Fitting a nanobody to a charged helix on an archaeal DUF296 protein

This site poses a problem of mixed chemistry. A helix and its neighboring loops present acidic side chains, a lysine and some hydrophobic surface close together. Charged groups are costly to take out of water, so a binder has to cover the nonpolar parts while finding partners for the charges it buries.

The target is an archaeal DUF296 domain-containing protein, possibly just one domain of it: MMHKKEGNMVFAKFDKGEDLFESILKLLDIYGIRGGTVLSGIGMLRDFEIGYFNGKEYEKKFVERNHELVALHGSISEDEPRLHLHAGLAGPDHVIIGGHLFGGKVDPLLEITIVVSSFPMKRVYNDKTNLKELSF

The starting binder is a 120-residue nanobody: QVQLQESGGGLVQAGGSLRLSCAASGSISNIYYMDWDRQAPGKQRELVATILSSGSTLYADSVKGRFTISRDNAKNTVYLQMNSLKPEDTAVYYCNAFSAGEGESYKRYWGQGTQVTVSS

This is the structural model for those sequences.
Amino acid sequence: MMHKKEGNMVFAKFDKGEDLFESILKLLDIYGIRGGTVLSGIGMLRDFEIGYFNGKEYEKKFVERNHELVALHGSISEDEPRLHLHAGLAGPDHVIIGGHLFGGKVDPLLEITIVVSSFPMKRVYNDKTNLKELSF
Amino acid sequence: QVQLQESGGGLVQAGGSLRLSCAASGSISNIYYMDWDRQAPGKQRELVATILSSGSTLYADSVKGRFTISRDNAKNTVYLQMNSLKPEDTAVYYCNAFSAGEGESYKRYWGQGTQVTVSS
């Protein structure tokens, strides 16, 4: 990967074969990021897993073939889960599938922009939703 | 449940070379990336080099072109080749591993460190 920070923005390019979650987590480590937003992600992902929350659990789908990453957004916290990402992914038929993103590998590239907050962001479990919710 | 053991530190003259080794054992299948960090007396610990699960590498600017991180998957060992050593490289060098856990729970494991001393 290549990466650079300017002001409160981190710009990165991930290379083929790099794990998306690992690569973002490495950037959080490098820059001491305790909170922020994945503002934009474009490129392609393969071997990705997306889910739909049905109120109790995630209904997951695994996709082996690389898809065009037409949207990547989410929140970053210092608490687990560190990353809450949603993606839109287009196949060769240009149909977009998407949802909560659980993982994926970069193929052939991915370009990402992260906005870094000056304050920490947390995840706090909410018994009413059964989710760890963003807090700050 | 990841144990890390560093070796290969010592005393070396400026301009010399050392090779550090970090042997990993335990639940190593969940490791994302491994780092070499260093800490000089009275200074903050700093990142030196990273090797990602893909084999991609990252370096601190202060060591680029002089240091090389590599991995032997058969031995579960990460190396730091340190060339053109300077007195400013004198520090305790720490191996560490960043591991994926269940449910996006992540954990970092540290070795005990190995002393590198570069005399002028």

All structures and effects on binding come from computation, and none has been measured. Numbering runs sequentially along each chain rather than following an antibody scheme. Mutations are always in the nanobody, and each step is compared with the parent sequence, meaning the best design up to that point.

Step 1 is L52V in CDR2, where the binder's Leu52 lies against Glu22 and Lys26 of the target helix. This is expected to reduce affinity sharply. The variant cannot be placed on the target with confidence. Valine is shorter and branches closer to the backbone, so it probably cannot cover the hydrocarbon portions of those long side chains as leucine does.

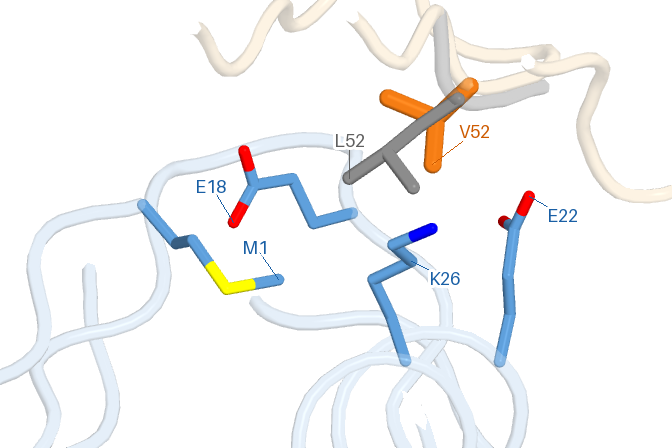
L52V, overlaid on the parent's pose near target Glu22 and Lys26, with the old side chain gray, the new one orange and target residues blue. The close-ups each come from a single predicted structure, whose polar contacts are dashed; a bond that most other predictions lack is treated as absent in the text.

Step 2 combines Y33W+M34R+G103Y+S105T. In CDR1, Tyr33 makes a backbone hydrogen bond to target Glu22, leans on Lys26 and hydrogen bonds to Asp29. The binder's Met34 and Gly103 have no stable target contact, and its Ser105 only grazes target Glu80. A large loss of affinity is expected. No reliable complex emerges, and the blame cannot be assigned. Position 34 usually faces the nanobody core, however, where arginine would be hard to accommodate.

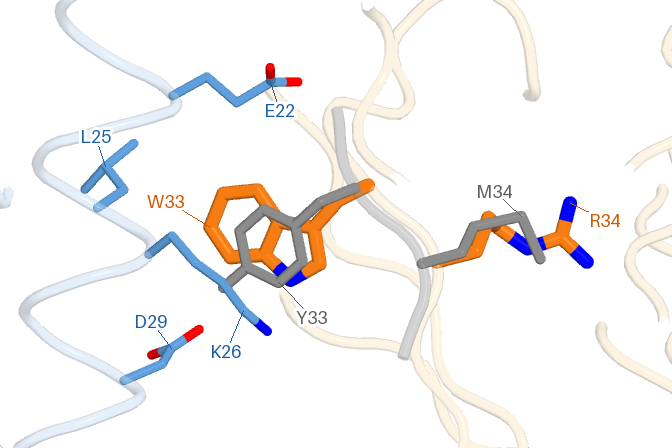
Y33W and M34R, shown with target Glu22, Leu25, Lys26 and Asp29.

Step 3 tries S53H+L58F in CDR2. Ser53 hydrogen bonds to target Glu22 through both backbone and side chain, while Leu58 rests against target Met1 and Lys26. The pair is expected to reduce affinity greatly. The binding mode becomes uncertain. Histidine may be unable to reproduce serine's short-range bond, or phenylalanine may crowd its neighbors.

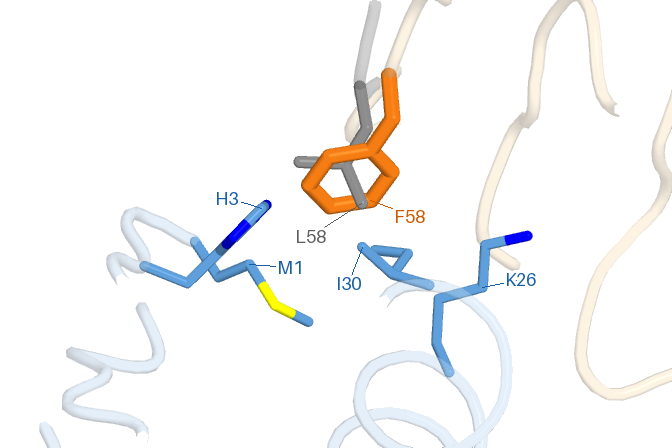
L58F beside target Met1, His3, Lys26 and Ile30.

Step 4 is T50R+S53R, replacing the CDR2 threonine that touches and hydrogen bonds to target Lys26, along with the serine bonded to target Glu22. Expected affinity falls steeply, and the model finds no dependable placement. Arginine might seem a natural partner for glutamate, but it is far longer than serine. At position 50 it would also bring a positive charge up to the target's lysine.

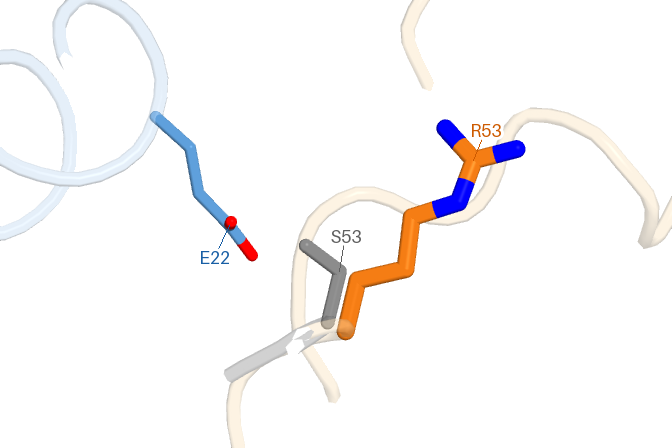
S53R, overlaid on the parent's pose next to target Glu22.

Step 5 makes the single mutation S56T in CDR2, where serine touches and hydrogen bonds to target Glu18. Affinity is expected to stay about the same. Threonine keeps both interactions, presumably because it keeps the hydroxyl, and its extra methyl brings no evident benefit. The parent sequence is retained.

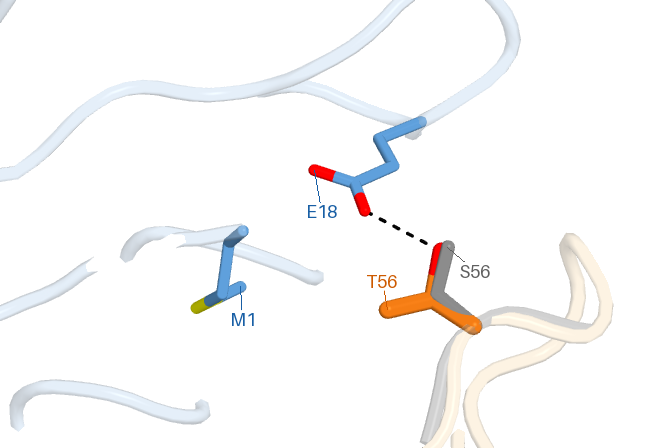
S56T with target Met1 and Glu18.

Step 6 pairs L58V+Y106K. Leu58 contacts target Met1 and Lys26. In CDR3, Tyr106 lies against target Leu25, Glu80 and Arg82, with a backbone hydrogen bond to Glu80. Together these mutations are expected to reduce affinity severely. There is no trustworthy structure to inspect, but both give up nonpolar surface, and the lysine could also be repelled by target Arg82.

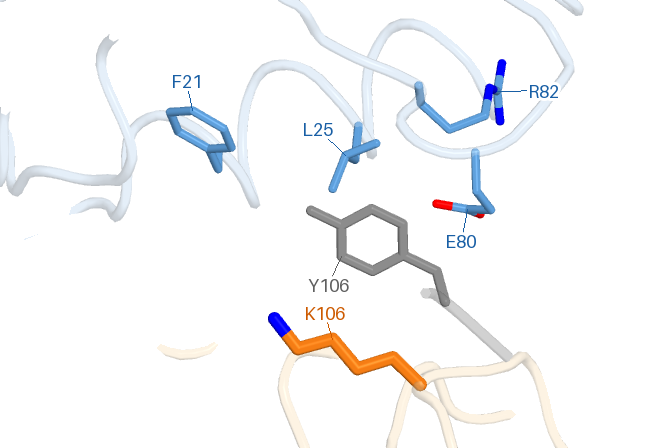
Y106K, overlaid on the parent's pose among target Phe21, Leu25, Glu80 and Arg82.

Step 7 is F98L, at a CDR3 position that touches target Leu25. This mutation is expected to enhance affinity. Leucine keeps that contact while its surroundings shift: the binder's Glu104 gains a hydrogen bond to target His100 and a contact with Phe102, and the binder's Tyr33 settles against target Glu22. In exchange, Tyr33 loses its bond to target Asp29 and Tyr106 leaves target Arg82. The smaller side chain may let CDR3 seat itself better. F98L enters the parent sequence.

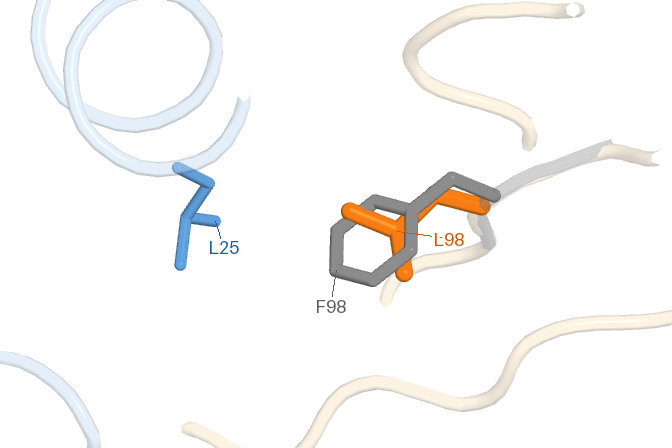
F98L next to target Leu25.

Step 8 introduces Y32F+R108K. Tyr32 in CDR1 began against target Glu22 and Leu25, and Arg108 in CDR3 forms a salt bridge with target Asp29. Here the expectation is enhanced affinity. Phe32 now touches target Asp19 and Glu22, and Lys108 preserves the salt bridge. Removing a hydroxyl with no evident target partner could make the ring cheaper to bury, but neither mutation is tested alone. Both are carried forward.

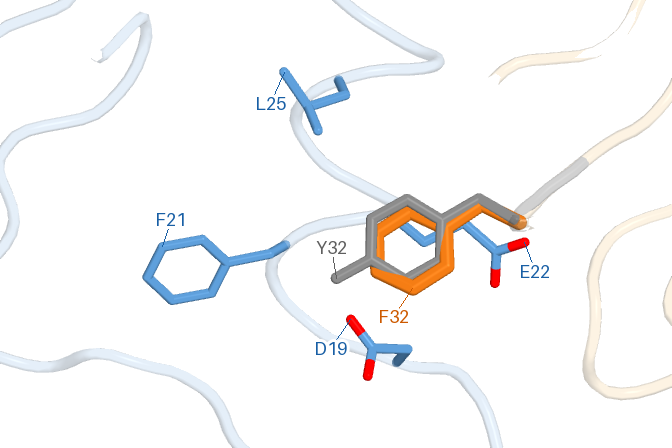
Y32F with target Asp19, Phe21, Glu22 and Leu25.

Step 9 revisits S56T on this parent sequence, in which Ser56 still hydrogen bonds to target Glu18. No appreciable change in affinity is expected. Threonine maintains the bond and adds some contact with the same glutamate, apparently too little to matter, so serine stays.

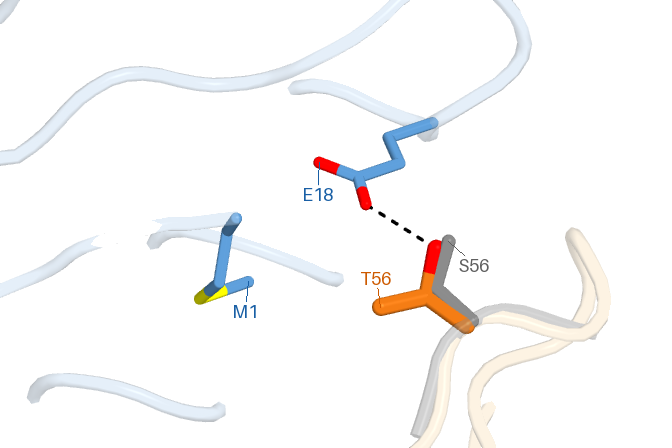
S56T in the updated parent, near target Met1 and Glu18.

Step 10 tests Y33W alone. Tyr33 now lies against target Glu22 and Lys26 and keeps its backbone bond to Glu22. The mutation is expected to leave affinity essentially unchanged. Tryptophan holds those contacts and reaches target Leu25 and Asp29 as well. The binder's Phe32 also meets Leu25, and its Ser105 bonds to target Glu80. However, Leu98 comes away from target Leu25, and Glu104 loses target His100 and Phe102. Gains and losses seem to cancel, and the mutation is not adopted.

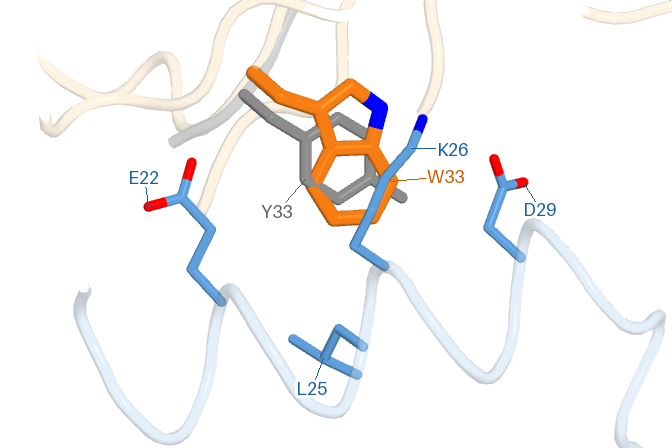
Y33W along target Glu22, Leu25, Lys26 and Asp29.

Step 11 is Y33W+S54M, changing the same tyrosine and the CDR2 serine that touches target Glu18. This combination is expected to reduce affinity. Met54 contacts target Gly17 instead. Trp33 spreads across the helix but lacks the backbone bond to target Glu22, while Leu98 loses target Leu25 and Glu104 its bond to target His100. Since Y33W alone is neutral, methionine is the likely cause, perhaps because its length nudges the nearby loops out of position.

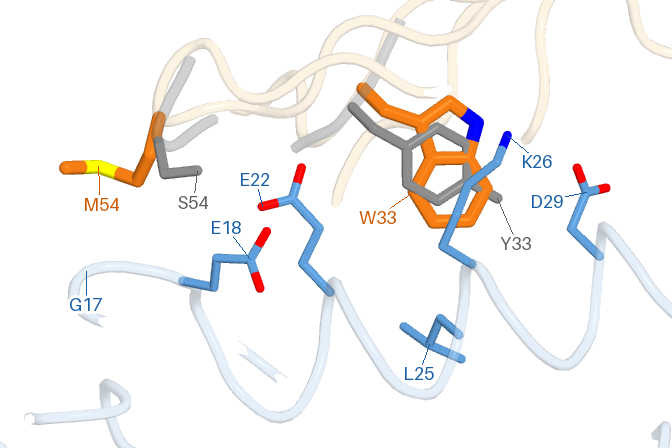
Y33W and S54M with target Gly17, Glu18 and the helix from Glu22 to Asp29.

Step 12 tries Y33W+G103E, pairing the mutation at the helix-facing tyrosine with one at a CDR3 glycine that has no lasting target contact. Expected affinity is about level with that of the parent sequence, which is kept. Trp33 again covers more of the helix, and Glu104 again loses target His100 and Phe102. Glu103 finds no steady partner and probably faces solvent.

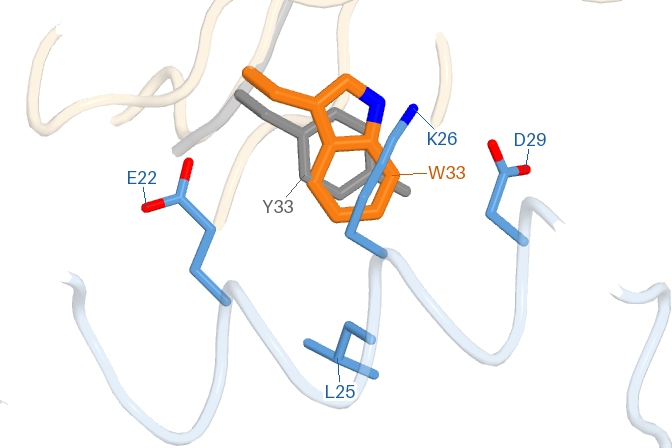
Y33W in the double mutant, with target Glu22, Leu25, Lys26 and Asp29.

Step 13 is D35L. The binder's Asp35, in CDR1, forms a salt bridge with target Lys26 but also sits near the like charge of target Asp29. The swap is expected to reduce affinity. Leucine only brushes those residues, and the binder's Tyr33 loses its close fit against target Glu22, although Phe32 gains target Leu25. The salt bridge appears to be worth more than relief from the repulsion.

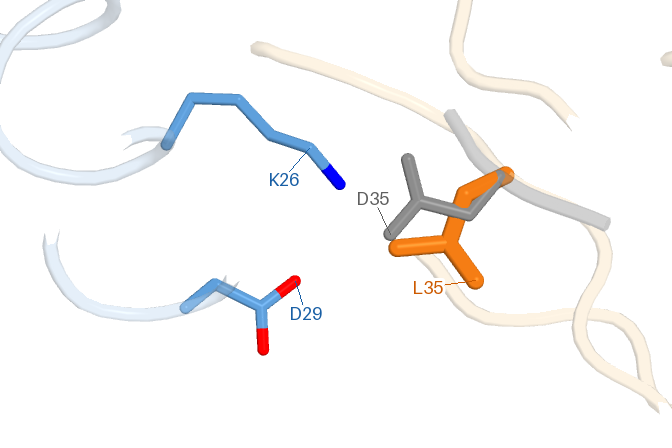
D35L facing target Lys26 and Asp29.

Step 14 applies S53N+S54Y to the CDR2 serines that bond to target Glu22 and touch target Glu18, respectively. Affinity is expected to drop substantially, with no well-defined complex. Asparagine can donate hydrogen bonds but has a different reach from serine, and tyrosine adds bulk where methionine already seemed unwelcome. Either could be responsible.

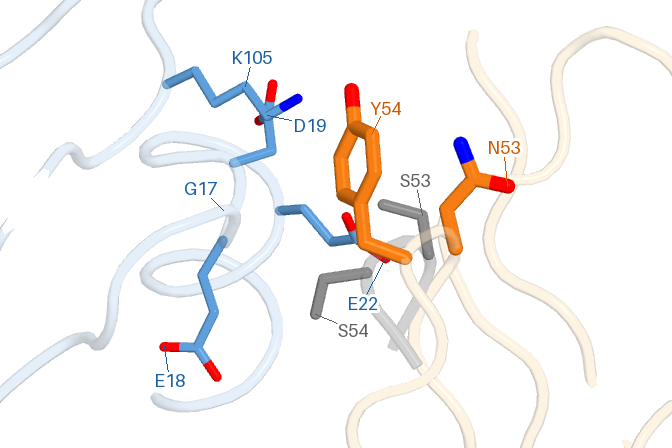
S53N and S54Y near target Gly17, Glu18, Asp19 and Glu22.

Step 15, S53G+S56L, replaces the serines that hydrogen bond to target Glu22 and Glu18. It is expected to reduce affinity by a wide margin. The model cannot settle on an orientation. Neither replacement has a hydroxyl, so lost bonding to the glutamates is a plausible explanation. Bulk alone cannot account for all the variants at position 53, since glycine is smaller than serine.

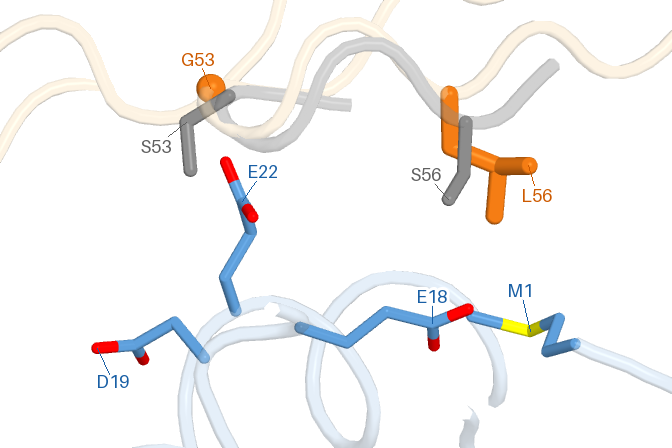
S53G and S56L with target Met1, Glu18, Asp19 and Glu22.

Step 16 combines S56E+L58V+E104K+Y106R. In the parent sequence, Ser56 bonds to target Glu18 and Leu58 touches target Met1. Glu104 contacts target Pro81 and Phe102 and bonds to His100, while Tyr106 touches target Leu25 and makes a backbone bond to Glu80. A major reduction in affinity is expected, and no credible arrangement is found. Glu56 would face another glutamate, Lys104 cannot accept a hydrogen bond as a carboxylate does, and the other mutations sacrifice nonpolar contact. Their separate effects are unknown.

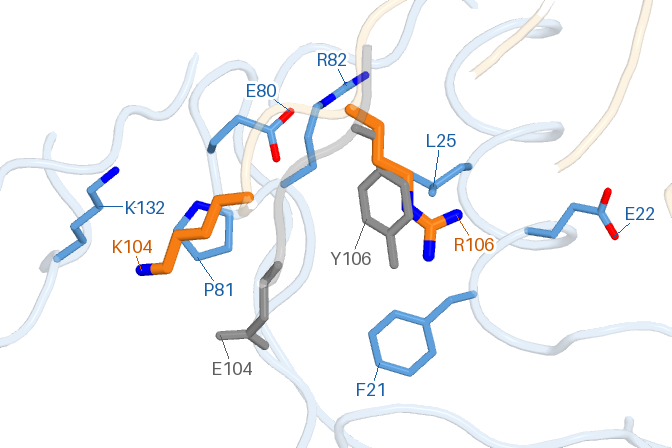
E104K and Y106R, overlaid on the parent's pose near target Leu25, Glu80, Pro81 and Arg82.

Step 17 is Y33W+S99Q+A100P+S105T. Tyr33 lies on target Glu22 and Lys26. In the binder's CDR3, Ser99 and Ala100 make no persistent target contact, and Ser105 just skims target Glu80. The set is expected to enhance affinity. Trp33 extends to target Leu25 and Asp29, Thr105 sits against target Glu80, and Phe32 gains target Leu25 as Leu98 loses it. This time Glu104 keeps its partners. Gln99 and Pro100 remain off the target, though proline might help by stiffening the loop. All four join the parent sequence, and their acceptance suggests that M34R or G103Y was the trouble in step 2.

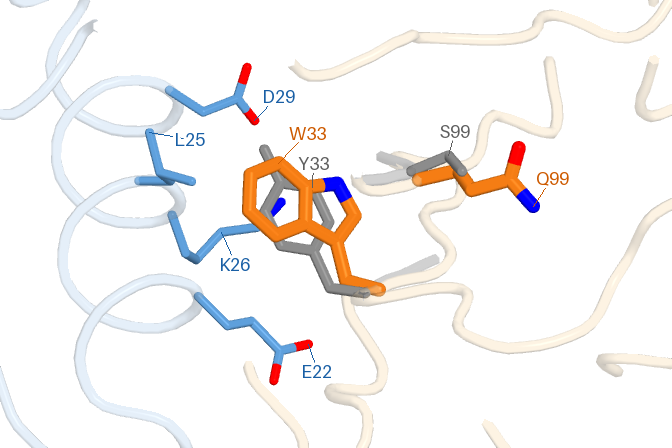
Y33W and S99Q, shown with target Glu22, Leu25, Lys26 and Asp29.

Step 18 is the reversion W33Y, where tryptophan spans target Glu22, Leu25, Lys26 and Asp29. Little or no change in affinity is expected. Tyrosine keeps Glu22 and Lys26, including the backbone bond, while the binder's Leu98 returns to target Leu25 and its Leu52 gains target Glu18. The preceding improvement therefore probably comes from the CDR3 mutations, individually or together. Trp33 stays.

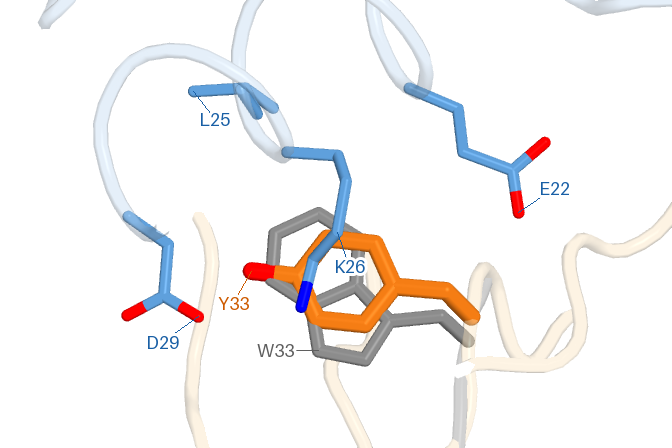
W33Y with target Glu22, Leu25, Lys26 and Asp29.

The best design overall comes from step 17 and carries Y32F+Y33W+F98L+S99Q+A100P+S105T+R108K. Its interface is modelled with confidence, and it is expected to bind much more strongly than the starting nanobody.

Its sequence is: QVQLQESGGGLVQAGGSLRLSCAASGSISNIFWMDWDRQAPGKQRELVATILSSGSTLYADSVKGRFTISRDNAKNTVYLQMNSLKPEDTAVYYCNALQPGEGETYKKYWGQGTQVTVSS

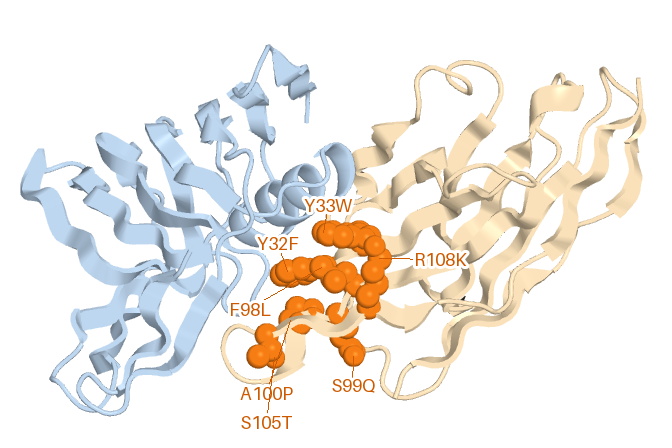
The final complex, with the target pale blue, the binder pale orange and side chains that differ from the start as orange spheres.

For this target, the predictions favor a binder that covers the helix around Glu22, Leu25 and Lys26 with hydrophobic side chains and pairs the surrounding charges. On the nanobody, that means aromatic rings at 32 and 33, with tyrosine or tryptophan serving equally at 33, and leucine at 52. Asp35 and Thr50 engage target Lys26, and a positive residue at 108 meets target Asp29. CDR2 suits small hydroxyl-bearing residues facing target Glu18 and Glu22: serine at 53 and 54, and serine or threonine at 56. In CDR3, leucine is preferred to phenylalanine at 98, and Glu104, Thr105 and Tyr106 reach the target's Glu80 loop and the strand bearing His100 and Phe102.

The predictions argue against shortening Leu52, trading the Asp35 salt bridge for a hydrophobic residue, or adding bulk at 54. Ser53, Leu58 and Tyr106 also look worth preserving, although they were only ever replaced alongside other mutations. The more promising changes keep the polar anchors and adjust the shape of CDR3 around them.